# Minibinder variants against a GNAT family acetyltransferase

The target is an acetyltransferase (GNAT) family protein from Actinomycetes.

Target sequence: MIETQLLDPDDWRLWRQLRHAALREAPSAFGSTYGEWSGAGDTEERWRARLSQVPLNIVLRLDGAPVGMVSGLVRVDDVVELTSMWVAPAGRGKGIGDTAVRAVVDWAGERDVILSVKTGNEPAIRLYRRNGFVDVGPSPEDSGERLMRRRRASTRRP

Starting binder sequence: MKTAEELIAELLDAIDNIDDDSSDEDISAVMEFALDYLENHGAALSIQDYLRVRHFFYRYVGRVDPELAEEVKALLWEQRTNYQ

In silico complex, binder last:
């Protein structure tokens, strides 16, 4: 059974656990490094701040075990940015990624959702494509990444 | 001597006074202010303030000197770790 858990700052130890696992397991998949979030950068204050300043932080559970994570934040232009996406090896091939992406899309509501993904990360790119994201060009932040965007359902305001 | 908190308030106010009709000179002055802030106080940025500075940067990057743009971009890239 796949379940989503919304985190608040008091859940920082769980988030830290998964974030460290993600950065060690797939260092090439992230802009952040394990070193940046360890040692001097590994403080309760910093983890709590991360969870308080980013409005959506989700842990994915498979049969009670935490196996994935995803975050969502709102850009100045009202576009939702999907970030911190990771599924542990034990959770792969079981719909965890689709559940994570859908949770962010549902939270975004009428907003578009955008993300950045490393060129060559074909499993992630396929996951995003089947969830309605299309490649919209190179990332302006990193030439090794592509931007993918899911357009909102058009709803006119009265 | 102004604090990081006072300087971010001034930077964000300067950003809010820029629009597409602003001169390249005025845009560049605010971009230089952003560079100085990021160099000296970037670790103090909240994610909300970071997103406002990043938005300003990418909206106006084509209207400033390319070397200035690359310096600001590099420092913004370093700060993204706070939300990834």
């Amino acid at each position: 059974m796949i379940e989503t858990q919304l985190l608040d700052p008091d859940d920082w130890r769980l988030w830290r656990q998964l974030r460290h696992a993600a950065l060690r397991e797939a260092p090439s998949a992230f802009g952040s490094t394990y070193g940046e979030w360890s040692g001097a950068g590994d403080t309760e204050e910093r983890w709590r701040a991360r969870l308080s300043q980013v409005p959506l932080n989700i842990v994915l559970r498979l049969d009670g075990a935490p196996v994935g994570m995803v975050s969502g934040l709102v850009r100045v232009d009202d576009v939702v940015e999907l970030t911190s996406m990771w599924v542990a090896p034990a959770g792969r091939g079981k719909g965890i990624g689709d559940t994570a992406v859908r949770a962010v899309v549902d939270w975004a509501g009428e907003r578009d959702v955008i993300l950045s993904v490393k060129t060559g990360n074909e499993p992630a790119i396929r996951l995003y494509r089947r969830n309605g994201f299309v490649d919209v060009g190179p990332s302006p932040e990193d030439s090794g990444e592509r931007l993918m965007r899911r357009r909102r359902a058009s709803t006119r305001r009265p | 001597m102004k604090t990081a908190e006072e300087l971010i308030a001034e930077l964000l106010d300067a950003i809010d006074n820029i629009d597409d009709d602003s001169s390249d000179e005025d845009i560049s002055a605010v971009m230089e202010f952003a560079l100085d802030y990021l160099e000296n106080h970037g670790a103090a940025l909240s994610i909300q303030d970071y997103l406002r500075v990043r938005h300003f940067f990418y909206r106006y990057v084509g209207r400033v000197d390319p070397e200035l743009a690359e310096e600001v971009k590099a420092l913004l890239w370093e700060q993204r770790t706070n939300y990834q």

All structures and binding effects described here are predicted by computation, not measured in a laboratory.

1. Does p.Trp77Arg + p.Tyr83Glu help or hurt the starting binder? It hurts predicted binding badly. In the binder's helix 4, Trp77 lies against target Glu141 and Asp142, while Tyr83 touches target Leu73 and makes backbone hydrogen bonds to target Arg50 and Ser84. With both aromatic residues replaced by charged ones, the binder cannot be placed reliably, and neither mutation can be blamed separately. The starting design stays.

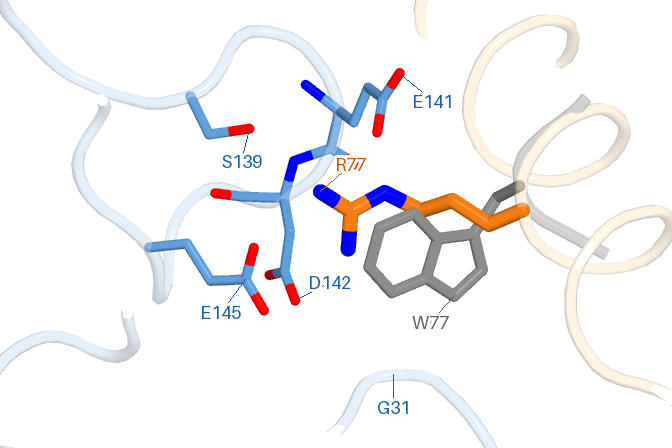
The p.Trp77Arg mutation, overlaid on the earlier design's pose, with the old side chain in gray, the new one in orange and target Gly31, Ser139, Glu141, Asp142 and Glu145 in blue. In every panel, a dashed line is a polar contact in that particular model; the text goes by what most predictions agree on, which may be fewer bonds.

2. Does the p.Thr81Lys variant show enhanced affinity over the best design so far? Yes, predicted affinity is enhanced. Binder Thr81, in helix 4, touches target Ser32 and Glu36 and hydrogen-bonds to target Arg46 and, through the backbone, Trp37. Lysine keeps only the contact with Glu36 but adds a salt bridge to it, so the charge pairing appears to outweigh what is lost. This mutation is carried forward.

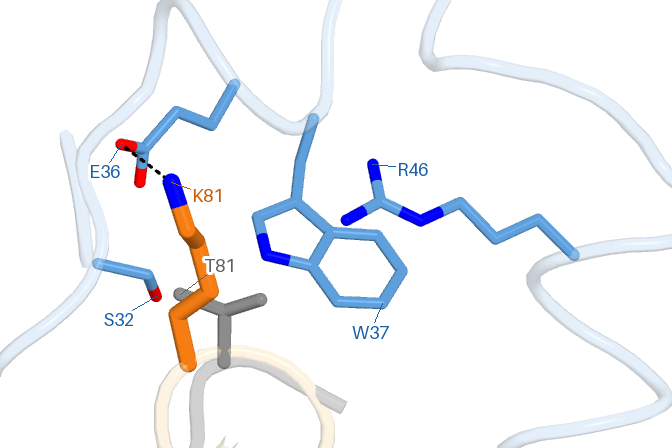
The p.Thr81Lys mutation with target Ser32, Glu36, Trp37 and Arg46.

3. Suppose I am deciding whether to order the p.Tyr83Arg variant: does it bind better or worse than the best design so far? Far worse; predicted binding drops sharply. Binder residue 83 trades its backbone hydrogen bond to target Arg50 for one to target Thr83 and gains a salt bridge with target Glu141. Elsewhere, binder Lys73 no longer rests on Glu141, and binder Asn82 loses its hydrogen bond to target Arg46. The new charge pair may pull the end of helix 4 out of position.

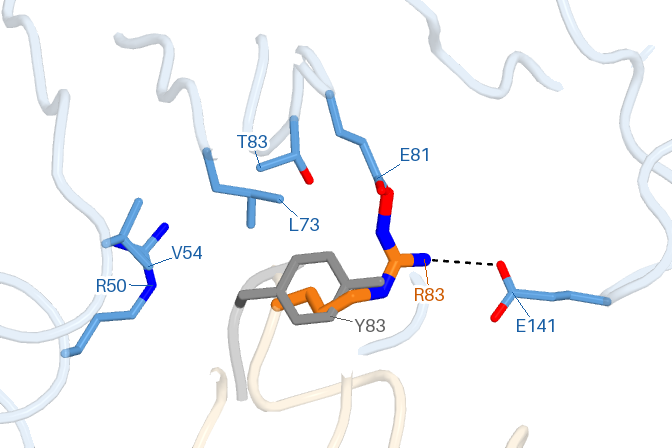
The p.Tyr83Arg mutation with target Arg50, Val54, Leu73, Glu81, Thr83 and Glu141.

4. Does p.Arg80Lys + p.Tyr83Gln help or hurt? It is predicted to hurt a great deal. Binder Arg80, in helix 4, forms salt bridges with target Glu141 and Glu145, whereas lysine pairs only with Glu141. Binder Gln83 retains the backbone hydrogen bond to target Arg50. The cost could come from the lost salt bridge, the missing aromatic ring or both.

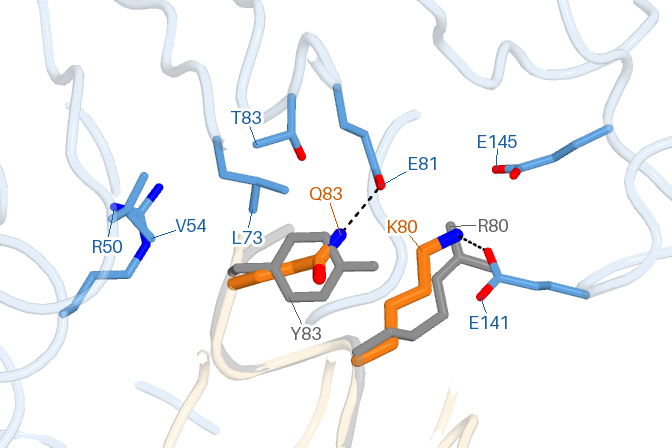
The p.Arg80Lys + p.Tyr83Gln mutations with target Arg50, Val54, Leu73, Glu81, Thr83, Glu141 and Glu145.

5. Does p.Leu51Met enhance affinity over the best design so far? No, computed affinity is diminished. Binder Leu51, in helix 3, sits against Leu73 on a target strand. Methionine keeps that contact and also reaches target Arg75, while binder Lys73 loses its contact with target Glu141. Compact, branched leucine may fit this hydrophobic spot better than a longer, more flexible chain.

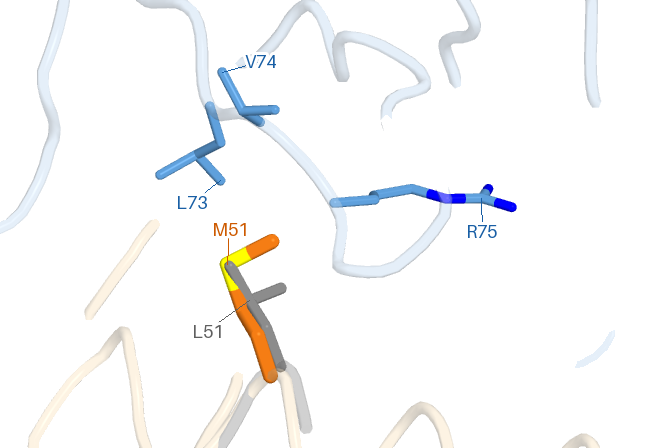
The p.Leu51Met mutation with target Leu73, Val74 and Arg75.

6. If I order the p.Leu51Tyr variant, should I expect better or worse binding than from the best design so far? Much worse; expected binding falls steeply. Binder Leu51 meets target Leu73, but the tyrosine variant has no dependable bound structure from which to read new contacts. A bulky ring with a polar tip plausibly does not fit where leucine does.

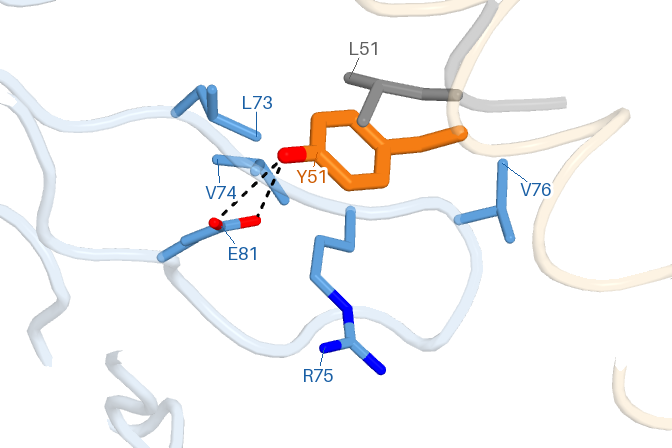
The p.Leu51Tyr mutation with target Leu73, Val74, Arg75, Val76 and Glu81.

7. Does p.Tyr58Phe help or hurt? Neither; predicted binding is about the same. Either ring at this helix 3 position lies against Pro140 and Glu141 in a target loop, which suggests that the hydroxyl contributes little. Binder Tyr50 gains a hydrogen bond to target Glu141 without evident net benefit. The mutation is not kept.

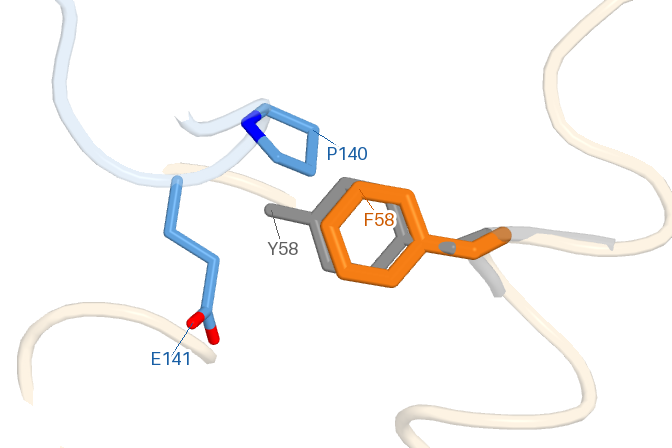
The p.Tyr58Phe mutation with target Pro140 and Glu141.

8. Does the p.Arg54Gln + p.Tyr83Glu variant show enhanced affinity over the best design so far? No, modelled affinity is greatly diminished. Binder Arg54, in helix 3, forms salt bridges with target Glu81 and Glu141 despite lying near the positive target Arg75, and binder Tyr83 has its backbone bond to target Arg50. The variant has no trustworthy placement. Removing a positive charge and adding a negative one probably suits this acidic patch poorly, though the two effects are not separated.

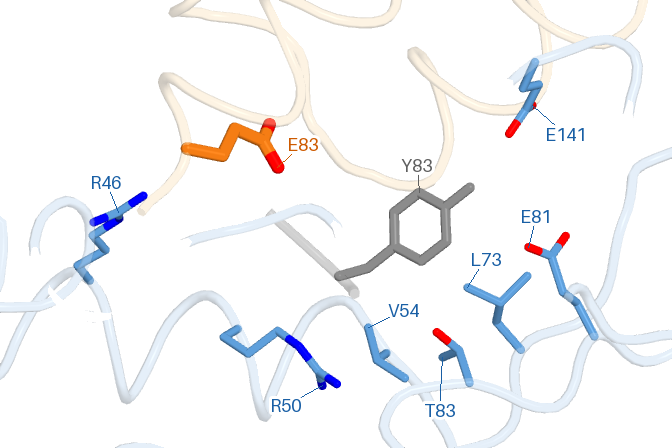
The p.Tyr83Glu mutation, overlaid on the earlier design's pose, with target Arg46, Arg50, Val54, Leu73, Glu81, Thr83 and Glu141.

9. I am weighing an order for p.Arg52Leu + p.Tyr83Arg: does it bind better or worse than the best design so far? Far worse, by prediction. Before the change, binder Arg52 in helix 3 leans on target Val76, and binder Tyr83 bonds through the backbone to target Arg50. Afterward, the binding arrangement is uncertain. Arginine at 83 is very damaging alone in design 3 and could explain this result, leaving the effect of Leu52 unknown.

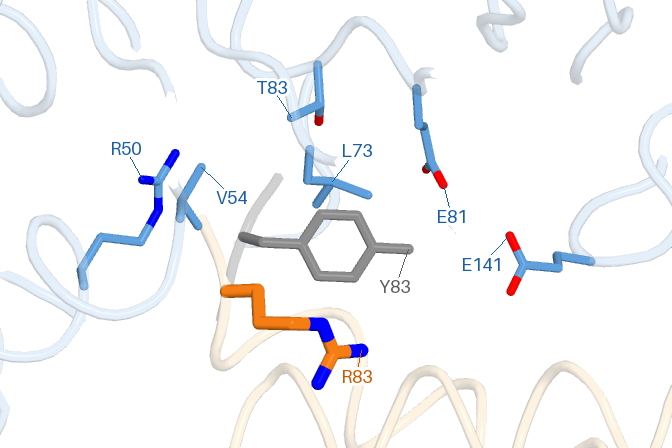
The p.Tyr83Arg mutation with target Arg50, Val54, Leu73, Glu81, Thr83 and Glu141.

10. Does p.Arg52Val + p.Arg54Pro help or hurt? It hurts computed binding severely. The original binder arginines supply a contact with target Val76 (Arg52) and salt bridges with target Glu81 and Glu141 (Arg54), and no reliable complex emerges without them. Proline cannot form salt bridges and tends to break helices, making it a likely culprit, but valine may contribute too.

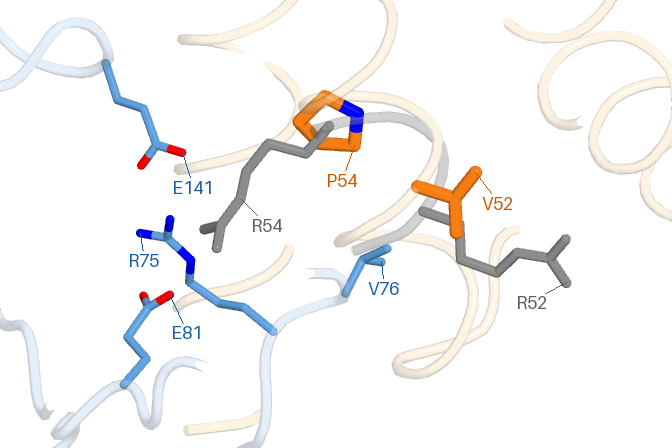
The p.Arg52Val + p.Arg54Pro mutations, overlaid on the earlier design's pose, with target Arg75, Val76, Glu81 and Glu141.

11. Does p.His55Tyr give enhanced affinity over the best design so far? No, predicted affinity is diminished. Binder His55, in helix 3, rests against Val76 in a target loop. The larger tyrosine keeps that contact and extends to target Asp77, so the contacts alone do not explain the decline.

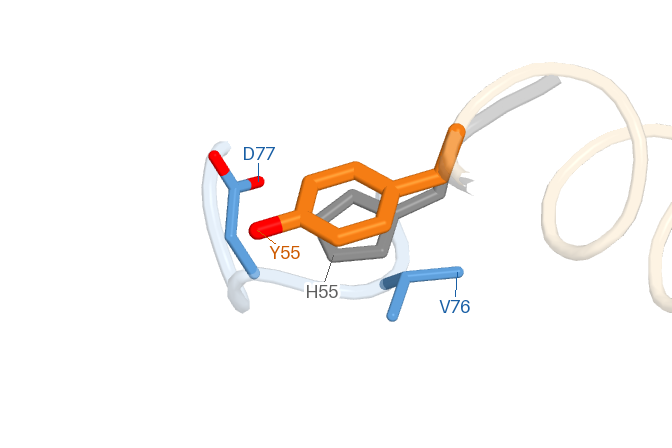
The p.His55Tyr mutation with target Val76 and Asp77.

12. Before I order the p.Ser46Ile variant, does it look better or worse than the best design so far? Better; predicted binding improves. Binder Ser46, in the loop before helix 3, only grazes target Gln53, whereas isoleucine settles against it. The larger nonpolar side chain probably buries more surface on this target helix. This mutation is carried forward with p.Thr81Lys.

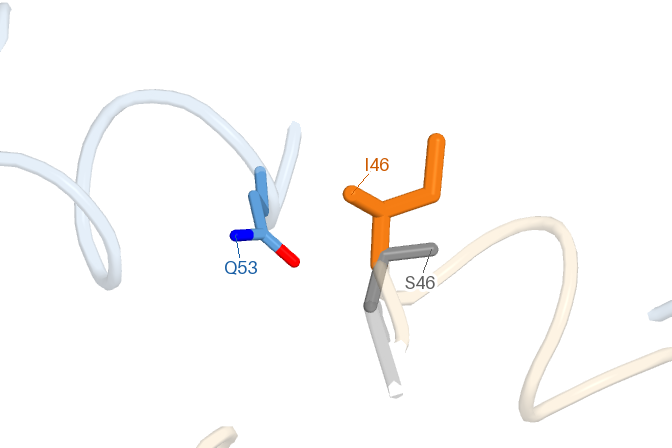
The p.Ser46Ile mutation with target Gln53.

13. Does p.Ala34Val + p.Trp77Lys help or hurt? It helps predicted binding. Binder residue 34, in helix 2, makes no lasting target contact as either alanine or valine. Binder Lys77 only brushes target Glu141 and Asp142, where tryptophan lies snugly, but binder Arg80 now packs against target Glu141, and binder Lys81 against target Gly31 and Ser32. A slimmer, positive side chain may let helix 4 settle beside the acidic loop, although a contribution from valine cannot be excluded. Both mutations are carried forward.

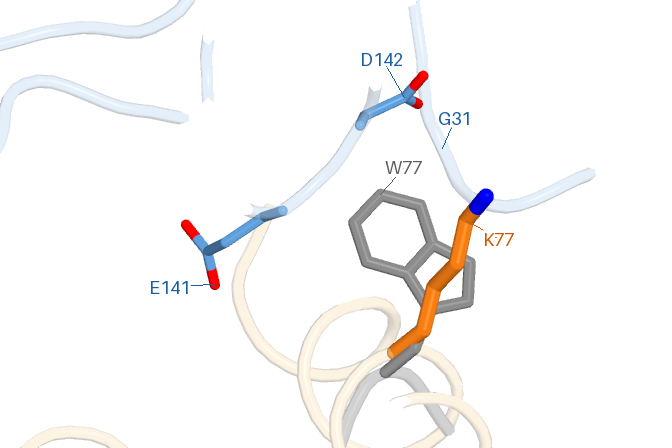
The p.Trp77Lys mutation with target Gly31, Glu141 and Asp142.

14. Does the p.Arg54Tyr variant show enhanced affinity over the best design so far? No, modelled affinity is diminished. Tyrosine touches and hydrogen-bonds to target Arg75 and Glu141 but gives up arginine's salt bridges with target Glu81 and Glu141. Binder Arg80 switches from target Glu145 to Glu81, coming near the like charge of target Arg75. Binder Tyr83 gains contact with target Val54, while binder Asn82 and Gln84 lose hydrogen bonds to target Arg50 and Gly31, respectively. Neutral contacts seem a poor substitute for the charge pairs at binder position 54.

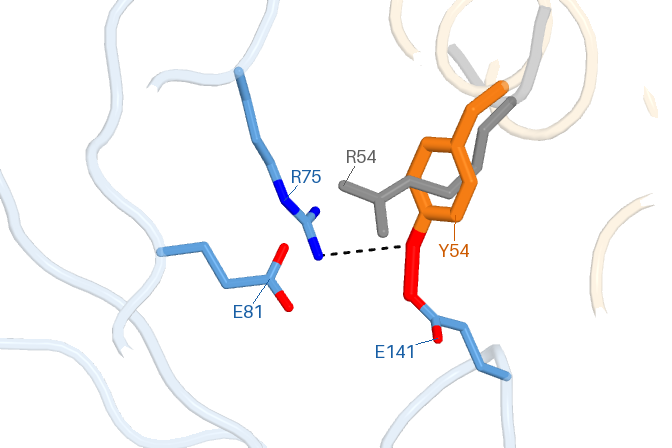
The p.Arg54Tyr mutation with target Arg75, Glu81 and Glu141.

15. I am considering ordering p.Ile47Thr + p.Arg54Gln: does it bind better or worse than the best design so far? Worse; predicted binding drops. Binder Thr47, in helix 3, keeps isoleucine's packing and backbone bond with target Gln53 and adds a hydrogen bond to it. Binder Gln54 hydrogen-bonds to target Arg75 but lacks the salt bridges. Binder Lys81 trades packing for a backbone bond at target Ser32, and binder Asn82 and Gln84 lose the same bonds as in design 14. That resemblance points to the loss of Arg54, without clearing Thr47.

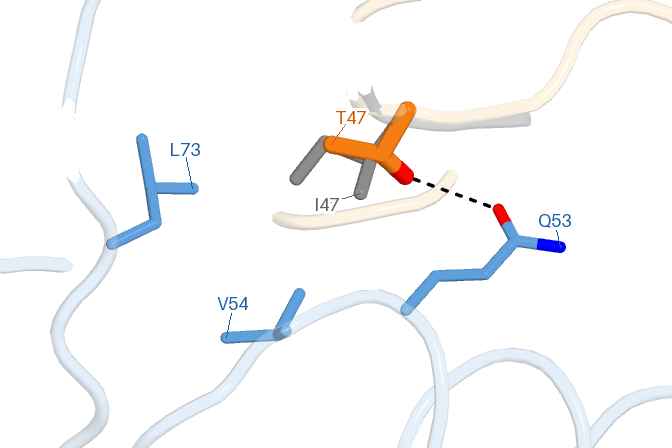
The p.Ile47Thr mutation with target Gln53, Val54 and Leu73.

The best design overall is design 13, which carries p.Ala34Val + p.Ser46Ile + p.Trp77Lys + p.Thr81Lys and is predicted to bind far better than the start, with a confidently modelled interface.

Final binder sequence: MKTAEELIAELLDAIDNIDDDSSDEDISAVMEFVLDYLENHGAALIIQDYLRVRHFFYRYVGRVDPELAEEVKALLKEQRKNYQ

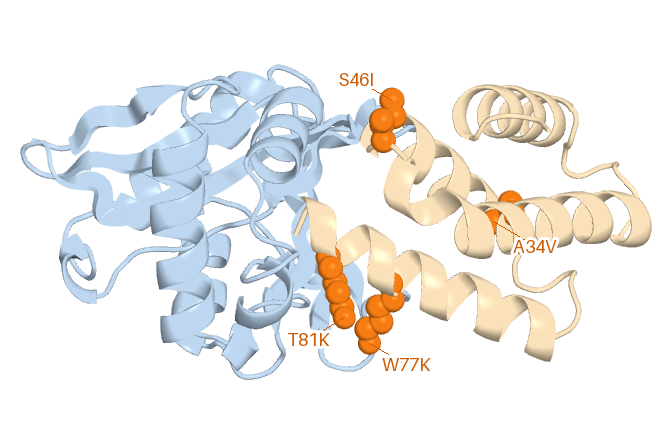
The whole final complex, with the target in pale blue, the binder in pale orange and the side chains that differ from the start as orange spheres.

Against this target, the predictions favor a binder whose helices 3 and 4 bring positive side chains to specific acidic partners: Arg54 to target Glu81 and Glu141, Arg80 to target Glu141 and Glu145, and Lys81 to target Glu36. Binder Lys77 and Val34 are favored as a pair. Around these charges, the predictions favor well-fitted packing: binder Ile46 and Ile47 on target Gln53, Leu51 on target Leu73, His55 on target Val76, and tyrosine or phenylalanine at 58 on target Pro140 and Glu141. They also favor keeping binder Tyr83, which with Asn82 and Gln84 ties the end of the chain to the target through hydrogen bonds.

The predictions disfavor removing the charge at binder position 54, putting methionine or tyrosine at 51, and putting tyrosine at 55. Every design that replaces Tyr83 fares far worse, though only arginine is tested alone. An added contact or salt bridge is not enough to improve predicted binding, so each should be weighed against what its neighbors lose.